Researcher: How does an antibody grip a helical surface where small alanines, which offer little to bury, lie among lysines, acids and amides? That is the problem posed by this WXG100 family type VII secretion target from Micromonosporaceae.

The target sequence is: MPFIGMDPESAKALAAKMSKTAETINQAVAQLTSAVDGVNWKGPDAERFKQEWKSNCVPAVKKVAEVLTSNGAKLNKEADEQVNTSK

The starting antibody Fv is: VH: EVQLVQSGAEVKKPGASVKVSCKASGYTFTSHSISWVRQAPGQRLEWMGYIWYFDGEAKYNEKFTGRVTITRDTSASTAYMELSSLRSEDTAVYYCARDDVDIDQIASYYLGYWGQGTLVTVSS VL: DIQMTQSPSSLSASVGDRVTITCRASQDIFGWLNWYQQKPGKAPKLLLYYADRLASGVPSRFSGSGSGTDYTLTISSLQPEDFATYFCQQGFVSPKTFGGGTKVEIK

Predicted structure:
């Protein structure tokens, strides 16, 4: 990675943090989805909120997690390539 | 080629501990996490936990809380799984597997390479 | 934990048959569904990941589909070497749980 702008060890640390953050986000989505589905809240307002959670909130948060996972893995690979090229 | 080679079969008594090793070769050991999975006779595969590639911290399936310890020795390219307070229902084949991700398509994780398995028999 | 329910638990089919195996998650796993093949006495082998992506070296007669909670593995023309047990696994959250397996027997 000829222009990552940081040393390979710092790049790998950032990549690891991005990947770990994505895992944390996925775990939070699963936990909150279970909690929302299990809450003792009835009626049209409750059903509207549950639908909003599943249809809008979850996809938005999941997209962030996917971006972090993909770019974290890419940054990690590019940092490894930079170390190997410099040897 | 990527290889994961596990230690040999073990026979243990209830209450004992077992430590299974998994030696990796063919890749940079610290570039991938290692998961541990077991399979009791006639049962499904059961994910036990993993050791994170970056700093060596482990995460466990809560089913095994307090009994399983996953560690590694980066200088020997080897991961370990230790299960304590063994019971007869712990009789199973124990596998290590490398966590992989496909960054060119969709960044999703899967178990791309597996060890040959280690049979642990717990009998009184 | 996300529970994975696989059906059928076993099936018998003839060489050349089309075989389908289903896997259902207890909540949305957003396509993070892997399939493995396991032959007697051997470790599992990855077949598909992310629901429909073929792993390297896997024959094109294997295919996957699905989204949300419902996923399917299809073998378009069963071969003698396809006698095995097939497992799904969700890769979305820890613990990365597996289905109960489907044993495919050749008649």
């Amino acid at each position: 990675m000829p222009f990552i702008g940081m040393d390979p060890e710092s790049a790998k640390a950032l990549a690891a943090k991005m990947s770990k953050t994505a895992e944390t986000i996925n775990q939070a989505v699963a936990q909150l989805t279970s909690a929302v589905d299990g809450v003792n809240w009835k009626g049209p307002d409750a059903e509207r909120f549950k639908q909003e959670w599943k249809s809008n909130c979850v996809p938005a948060v999941k997209k962030v997690a996917e971006v972090l996972t993909s770019n974290g893995a890419k940054l990690n690979k590019e940092a490894d390539e930079q170390v190997n090229t410099s040897k | 080629e990527v290889q994961l080679v596990q230690s040999g079969a073990e026979v243990k008594k209830p209450g004992a501990s077992v430590k299974v090793s998994c030696k990796a070769s063919g890749y940079t050991f610290t570039s991938h996490s290692i998961s541990w999975v077991r399979q009791a006779p006639g049962q499904r595969l059961e994910w036990m936990g993993y050791i994170w590639y970056f700093d060596g911290e482990a995460k466990y399936n809560e089913k095994f809380t307090g009994r399983v310890t996953i560690t590694r020795d980066t200088s020997a390219s080897t991961a370990y799984m230790e299960l304590s307070s063994l019971r007869s229902e712990d009789t199973a084949v124990y596998y290590c597997a490398r966590d992989d991700v496909d960054i060119d398509q969709i960044a999703s994780y899967y178990l791309g390479y597996w060890g040959q398995g280690t049979l642990v028999t717990v009998s009184s | 934990d996300i529970q994975m329910t696989q059906s059928p638990s076993s099936l018998s089919a003839s060489v050349g048959d089309r075989v389908t195996i289903t896997c259902r998650a207890s909540q949305d796993i957003f396509g993070w569904l892997n399939w493995y093949q396991q032959k007697p006495g051997k470790a599992p082998k990855l077949l598909l990941y992310y629901a429909d992506r073929l792993a390297s070296g896997v024959p094109s007669r294997f295919s996957g589909s699905g989204s949300g909670t419902d996923y399917t593995l299809t073998i378009s023309s069963l071969q003698p070497e396809d006698f095995a047990t097939y497992f799904c696994q969700q890769g979305f959250v820890s613990p990365k749980t597996f289905g109960g397996g489907t044993k495919v027997e050749i008649k």

Modeller: It has to cover the nonpolar patches while accommodating their polar neighbours. Every structure and binding effect here is a computer prediction, not a measurement. Numbering runs sequentially along each chain, and each variant is compared with the parent sequence, meaning the best design so far.

Researcher: Light-chain Q27, in CDR-L1, rests against target A30 and hydrogen-bonds to target S34. What does Q27E do?

Modeller: Predicted affinity falls sharply, and the variant has no reliable binding pose from which to read contacts. Glutamate has nearly the shape of glutamine, so the cause may be its negative charge or its inability to donate a hydrogen bond.

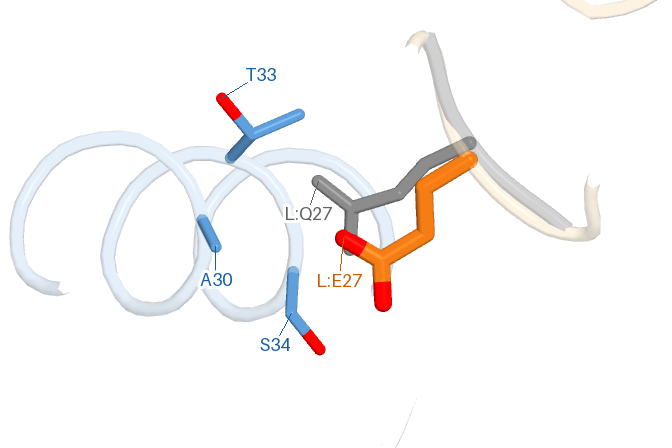
Light-chain Q27E is shown near target A30, T33 and S34, with the old side chain gray, the new one orange and target residues blue. Only one of the repeated predictions is pictured each time, with dashes for its possible hydrogen bonds; a bond that most other predictions lack is treated as absent in the text.

Researcher: Heavy-chain W52, in CDR-H2, lies against target A16 and K20. How does W52T fare?

Modeller: Predicted binding is essentially unchanged, so the parent sequence stays. Threonine makes no lasting contact, but heavy-chain Y53 gains a hydrogen bond to target S19, and heavy-chain F54 trades target A13 for S19 and K20. These neighbours may compensate for the missing ring.

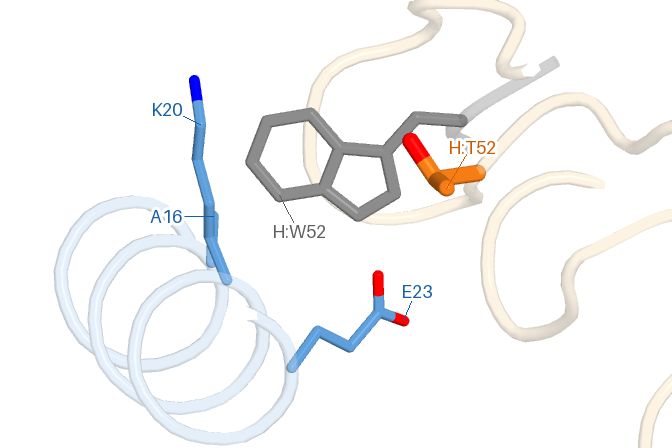
Heavy-chain W52T is shown with target A16, K20 and E23.

Researcher: Heavy-chain S31, in CDR-H1, only grazes target D80. What about S31F?

Modeller: Predicted binding is reduced. The phenylalanine meets target K12 and D80, and its backbone hydrogen-bonds to target N76, while light-chain F92 loses target K62. A nonpolar ring between charged groups may hinder their hydration, though the contacts do not settle the cause.

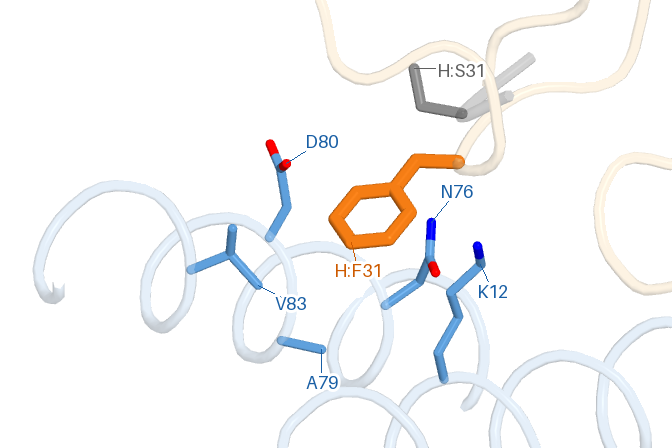
Heavy-chain S31F appears beside target K12, N76, A79, D80 and V83.

Researcher: Light-chain V93, in CDR-L3, nestles against target N26, Q27 and A30. What happens with V93L?

Modeller: Predicted affinity decreases greatly, and the complex cannot be modelled with confidence. Leucine is also hydrophobic, but it is longer and branches farther from the backbone, which suggests that this spot needs valine's compact shape.

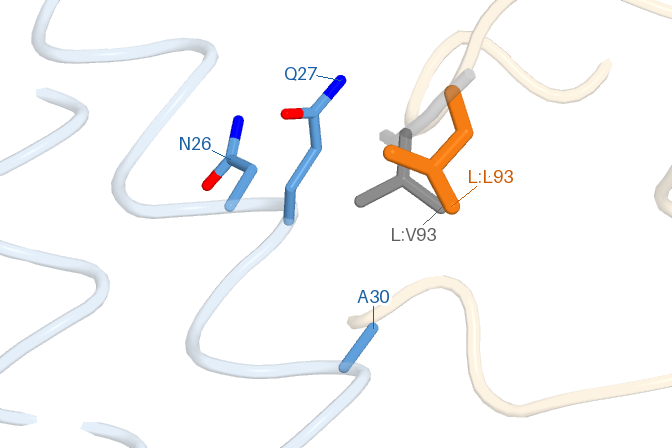
Light-chain V93L is drawn with target N26, Q27 and A30.

Researcher: Heavy-chain Y53, in CDR-H2, contacts target A16. What follows from Y53W?

Modeller: Predicted affinity rises, and this variant becomes the parent sequence. Tryptophan keeps target A16 and extends to A15 and N76. Heavy-chain S31 gains hydrogen bonds to target D80 and, through its backbone, N76, while heavy-chain V101 reaches target A73. Alanines leave room for a broad ring to approach the helix, so the indole probably covers this patch more fully.

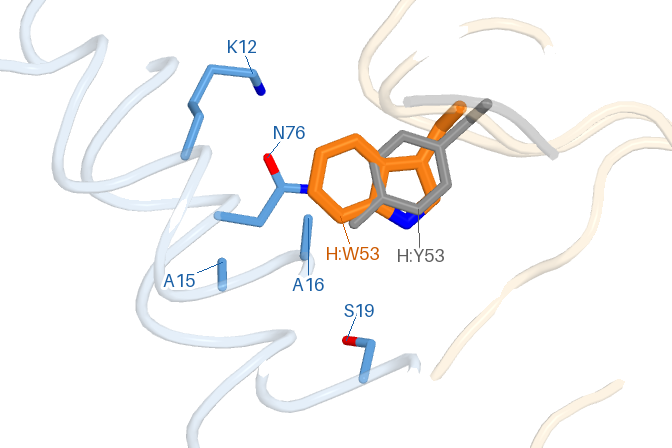
Heavy-chain Y53W is shown among target K12, A15, A16, S19 and N76.

Researcher: Heavy-chain S108, in CDR-H3, has no persistent contact with the target. Does S108G matter?

Modeller: It leaves predicted binding about the same and is not kept. Glycine does not engage the target either. Heavy-chain A107 exchanges its packing against target T69 and S70 for a backbone hydrogen bond to S70, and light-chain W32 picks up target E66. The gains and losses may cancel.

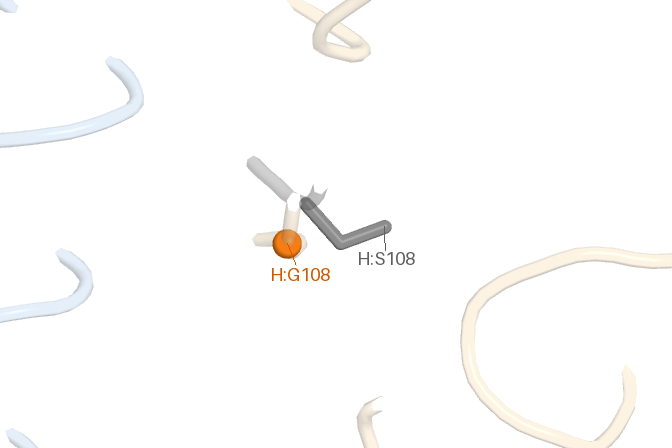
Heavy-chain S108G is shown with no target residue close enough to draw.

Researcher: Next door, heavy-chain Y109 leans on target T69. What is the effect of Y109H?

Modeller: Predicted affinity holds roughly level, and tyrosine stays. Histidine only brushes target T69, while a salt bridge appears between heavy-chain E57 and target K20. Either the tyrosine contact is worth little or the new ion pair offsets its weakening.

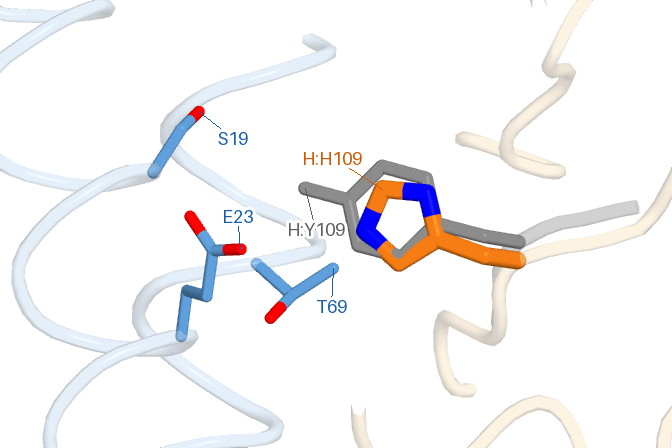
Heavy-chain Y109H appears with target S19, E23 and T69.

Researcher: In the current parent sequence, light-chain S94 of CDR-L3 makes only glancing contact with target Q27. How does S94G compare?

Modeller: Predicted binding is effectively unchanged, so the edit is dropped. Glycine has no stable contact, and light-chain Q27 lets go of target A30 and S34. Target K20 pairs with heavy-chain E57 but also comes near the like charge of heavy-chain K59. The serine side chain itself seems to contribute little.

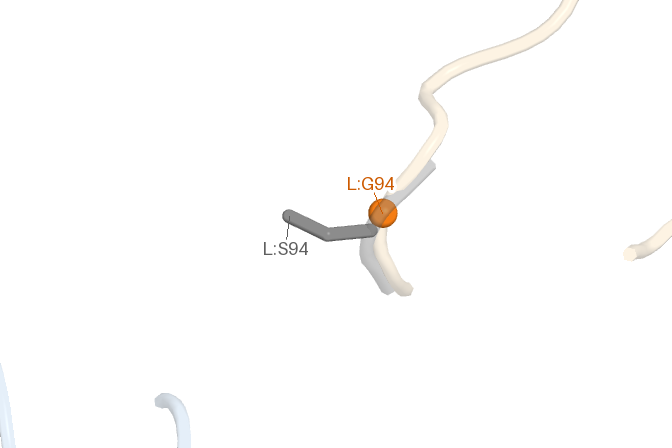
Light-chain S94G is shown without target residues, as none lies near enough.

Researcher: Heavy-chain I106, in CDR-H3, does not consistently touch the target. What does I106P do?

Modeller: Predicted binding is improved, and the edit joins heavy-chain Y53W in the parent sequence. Proline sits against target E66. Heavy-chain I103 loses target K77 but gains a backbone hydrogen bond to target S70, and heavy-chain S31 and W53 both reach target K12. Proline restricts backbone rotation, so it may hold the loop in a shape that suits the helix.

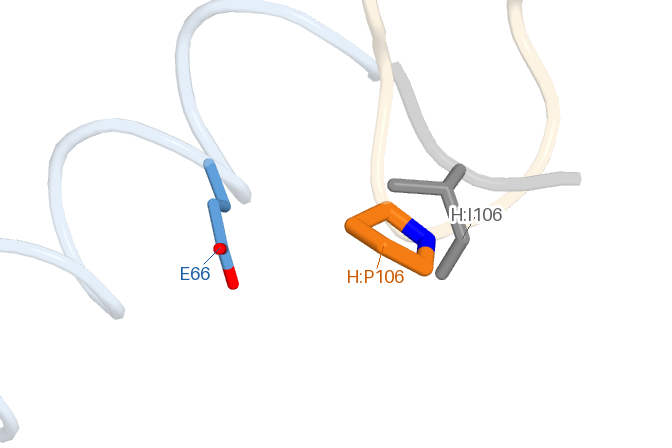
Heavy-chain I106P is drawn beside target E66.

Researcher: Light-chain Q27 now touches target A30 and hydrogen-bonds to both its backbone and target S34. What about Q27W?

Modeller: Predicted affinity decreases. Tryptophan lies against target T33 and S34 without those hydrogen bonds. Light-chain F30 and F92 lose target V29, and light-chain V93 loses target A30. Together with the glutamate result, this suggests that a slim, neutral amide suits the position, while bulk may displace its neighbours.

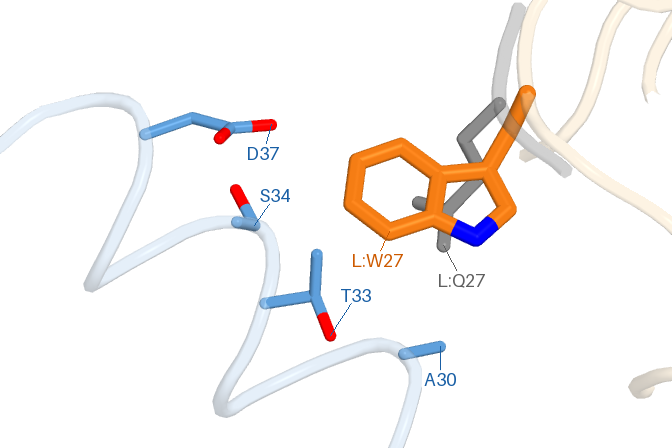
Light-chain Q27W is shown near target A30, T33, S34 and D37.

Researcher: Heavy-chain Y50, in CDR-H2, hydrogen-bonds to target E23. How does Y50P turn out?

Modeller: With this edit, predicted binding is reduced. Proline offers the target no sustained contact. Heavy-chain I103 and light-chain Q27 lose their hydrogen bonds to target S70 and S34 respectively, although light-chain W32 gains target E66. Removing the hydroxyl that partners a carboxylate probably costs something, and proline may also distort the strand leading into the loop.

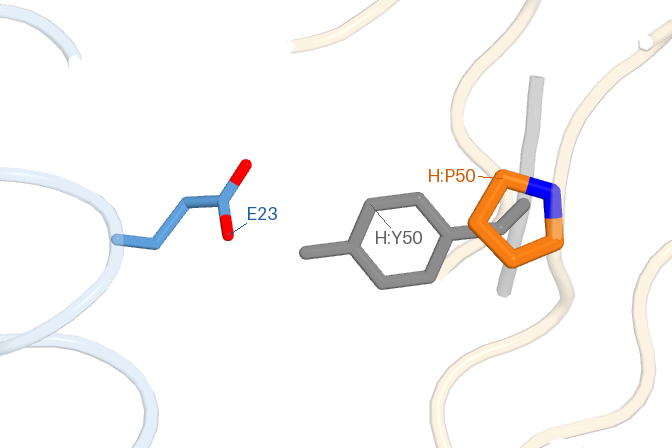
Heavy-chain Y50P appears with target E23.

Researcher: Heavy-chain S31 now hydrogen-bonds to target K12 and D80, and through its backbone to target N76. What does S31F do in this setting?

Modeller: Predicted binding is about unchanged, and serine is retained. The phenylalanine spreads over target K12, N76, A79 and D80, while heavy-chain T28 gains hydrogen bonds to target D80 and N84. These may repay the lost polar contacts. An edit's cost can thus depend on the parent sequence, though this one helps in neither setting.

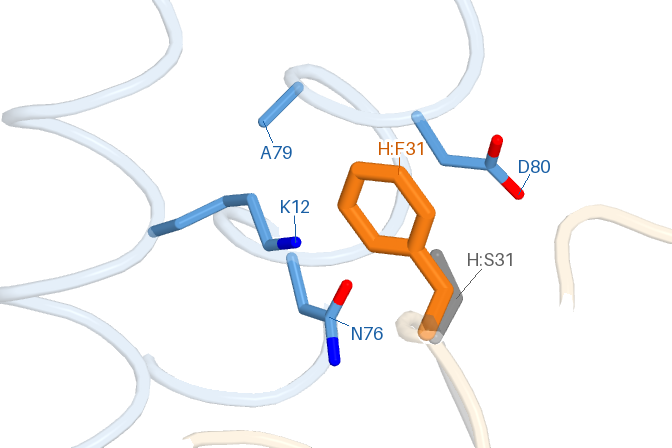
Heavy-chain S31F is drawn with target K12, N76, A79 and D80.

Researcher: Light-chain V93 still sits against target N26, Q27 and A30. What comes of V93H?

Modeller: There is a large fall in predicted affinity. Histidine retains only target A30, and across the interface heavy-chain S31, W53 and F54 all lose target K12. As with leucine, a larger side chain seems not to fit, and here it may tilt the whole antibody.

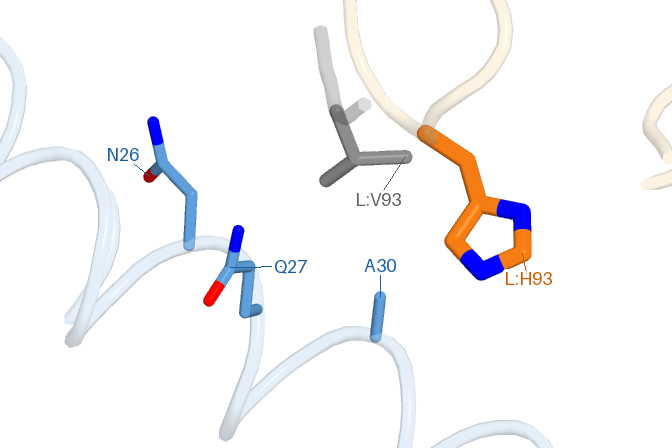
Light-chain V93H is shown beside target N26, Q27 and A30.

Researcher: Heavy-chain A107, in CDR-H3, contacts target T69 and S70. What if A107G removes its methyl group?

Modeller: Predicted affinity hardly moves, so alanine stays. The backbones of the glycine and of heavy-chain D102 and Q105 form hydrogen bonds to target S70, while that of heavy-chain I103 loses its bond. The loop apparently has alternative ways to engage this serine.

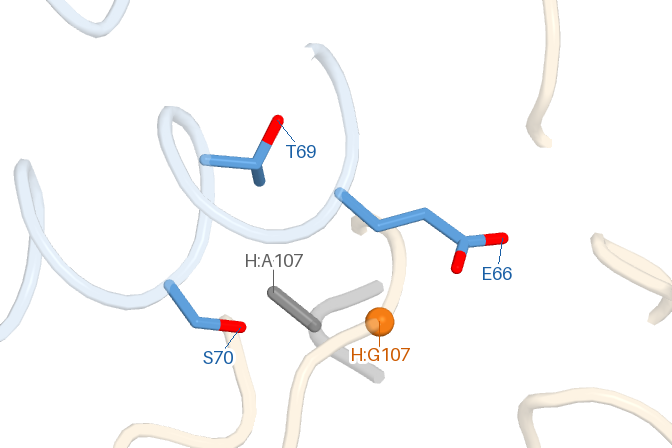
Heavy-chain A107G appears near target E66, T69 and S70.

Researcher: Heavy-chain F54, in CDR-H2, covers target K12, A13 and A16. How does F54L fare?

Modeller: Predicted affinity falls. Leucine keeps the alanines, but neither it nor heavy-chain W53 now contacts target K12, and a new salt bridge from heavy-chain D55 to target K20 does not make up the difference. The flat ring probably gives the lysine's hydrocarbon stem a better surface to lie along.

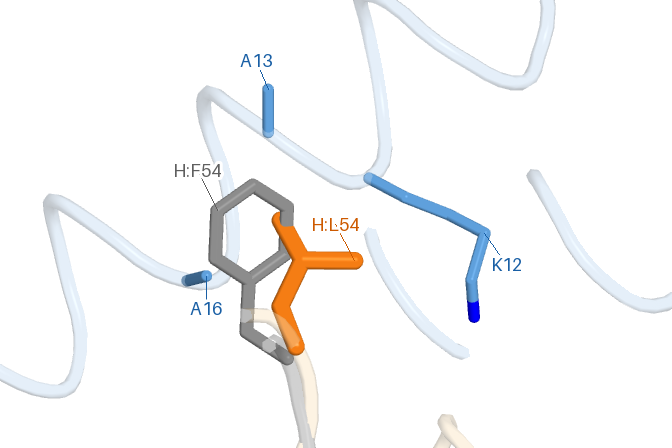
Heavy-chain F54L is drawn with target K12, A13 and A16.

Researcher: Heavy-chain W52 still meets target A16 and K20. What is the result of W52F?

Modeller: Predicted affinity increases, making this variant the parent sequence. Phenylalanine keeps those contacts and adds target S19, and heavy-chain Y50 gains a hydrogen bond to target K20. The smaller ring may settle closer to the helix and leave room for the lysine to meet the tyrosine.

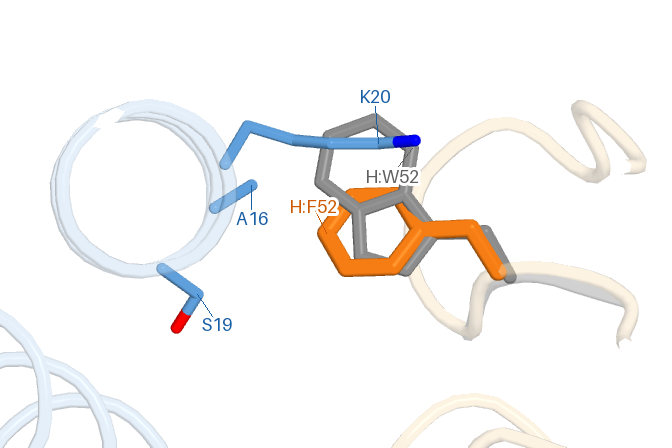
Heavy-chain W52F is shown with target A16, S19 and K20.

Researcher: With heavy-chain F52 against target A16, S19 and K20, what does F52L do?

Modeller: Predicted binding is greatly reduced. Leucine holds only target K20, and heavy-chain Y50 and S31 lose their hydrogen bonds to target K20 and K12 respectively, despite new contacts elsewhere. Phenylalanine seems to fit especially well. Still, a ring is not essential, since threonine roughly matches tryptophan in the starting design, and the contacts do not fully explain why leucine costs so much.

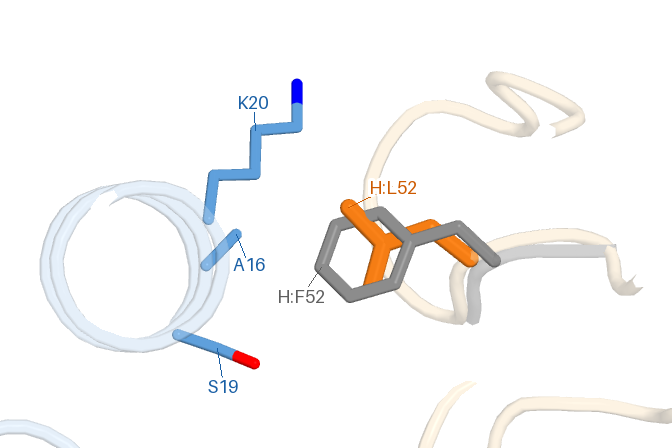
Heavy-chain F52L appears beside target A16, S19 and K20.

Researcher: Which design comes out best overall?

Modeller: The one carrying heavy-chain W52F, Y53W and I106P, with the light chain unaltered. Its predicted binding is greatly improved over the start, and its interface is modelled with confidence.

Its sequence is: VH: EVQLVQSGAEVKKPGASVKVSCKASGYTFTSHSISWVRQAPGQRLEWMGYIFWFDGEAKYNEKFTGRVTITRDTSASTAYMELSSLRSEDTAVYYCARDDVDIDQPASYYLGYWGQGTLVTVSS VL: DIQMTQSPSSLSASVGDRVTITCRASQDIFGWLNWYQQKPGKAPKLLLYYADRLASGVPSRFSGSGSGTDYTLTISSLQPEDFATYFCQQGFVSPKTFGGGTKVEIK

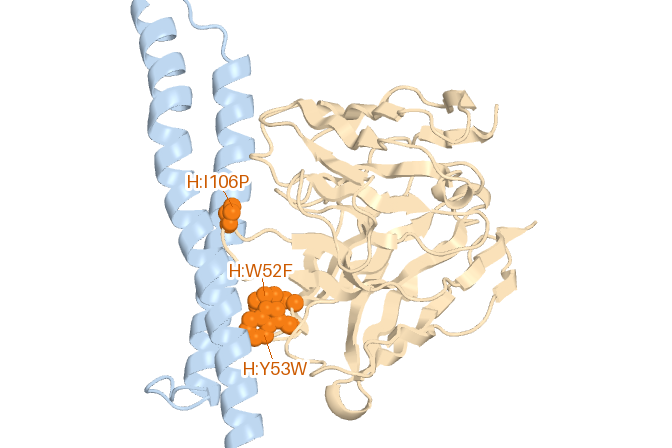
The whole final complex is shown with the target pale blue, the binder pale orange and side chains that differ from the start as orange spheres.

Researcher: So what does this target want from a binder?

Modeller: The predictions favor aromatic rings of particular sizes over the alanines and lysines between target K12 and K20: heavy-chain F52, W53 and F54. Polar partners surround them, with heavy-chain S31 bonding to target K12, N76 and D80, and heavy-chain Y50 to target K20 and E23. Heavy-chain E57 and K59 add salt bridges to that same pair, though no edit tests them. In CDR-H3, heavy-chain P106 is favored beside target E66, while the smaller residues tried at heavy-chain positions 107 to 109 make little difference.

Near target A30, the predictions favor the neutral amide of light-chain Q27 and the compact side chain of light-chain V93, alongside the unedited rings of light-chain F30 and F92 on target V29 and K62. They argue against an acid or a bulky ring at light-chain position 27, larger side chains at light-chain position 93, proline at heavy-chain position 50, and leucine in place of the rings at heavy-chain positions 52 and 54.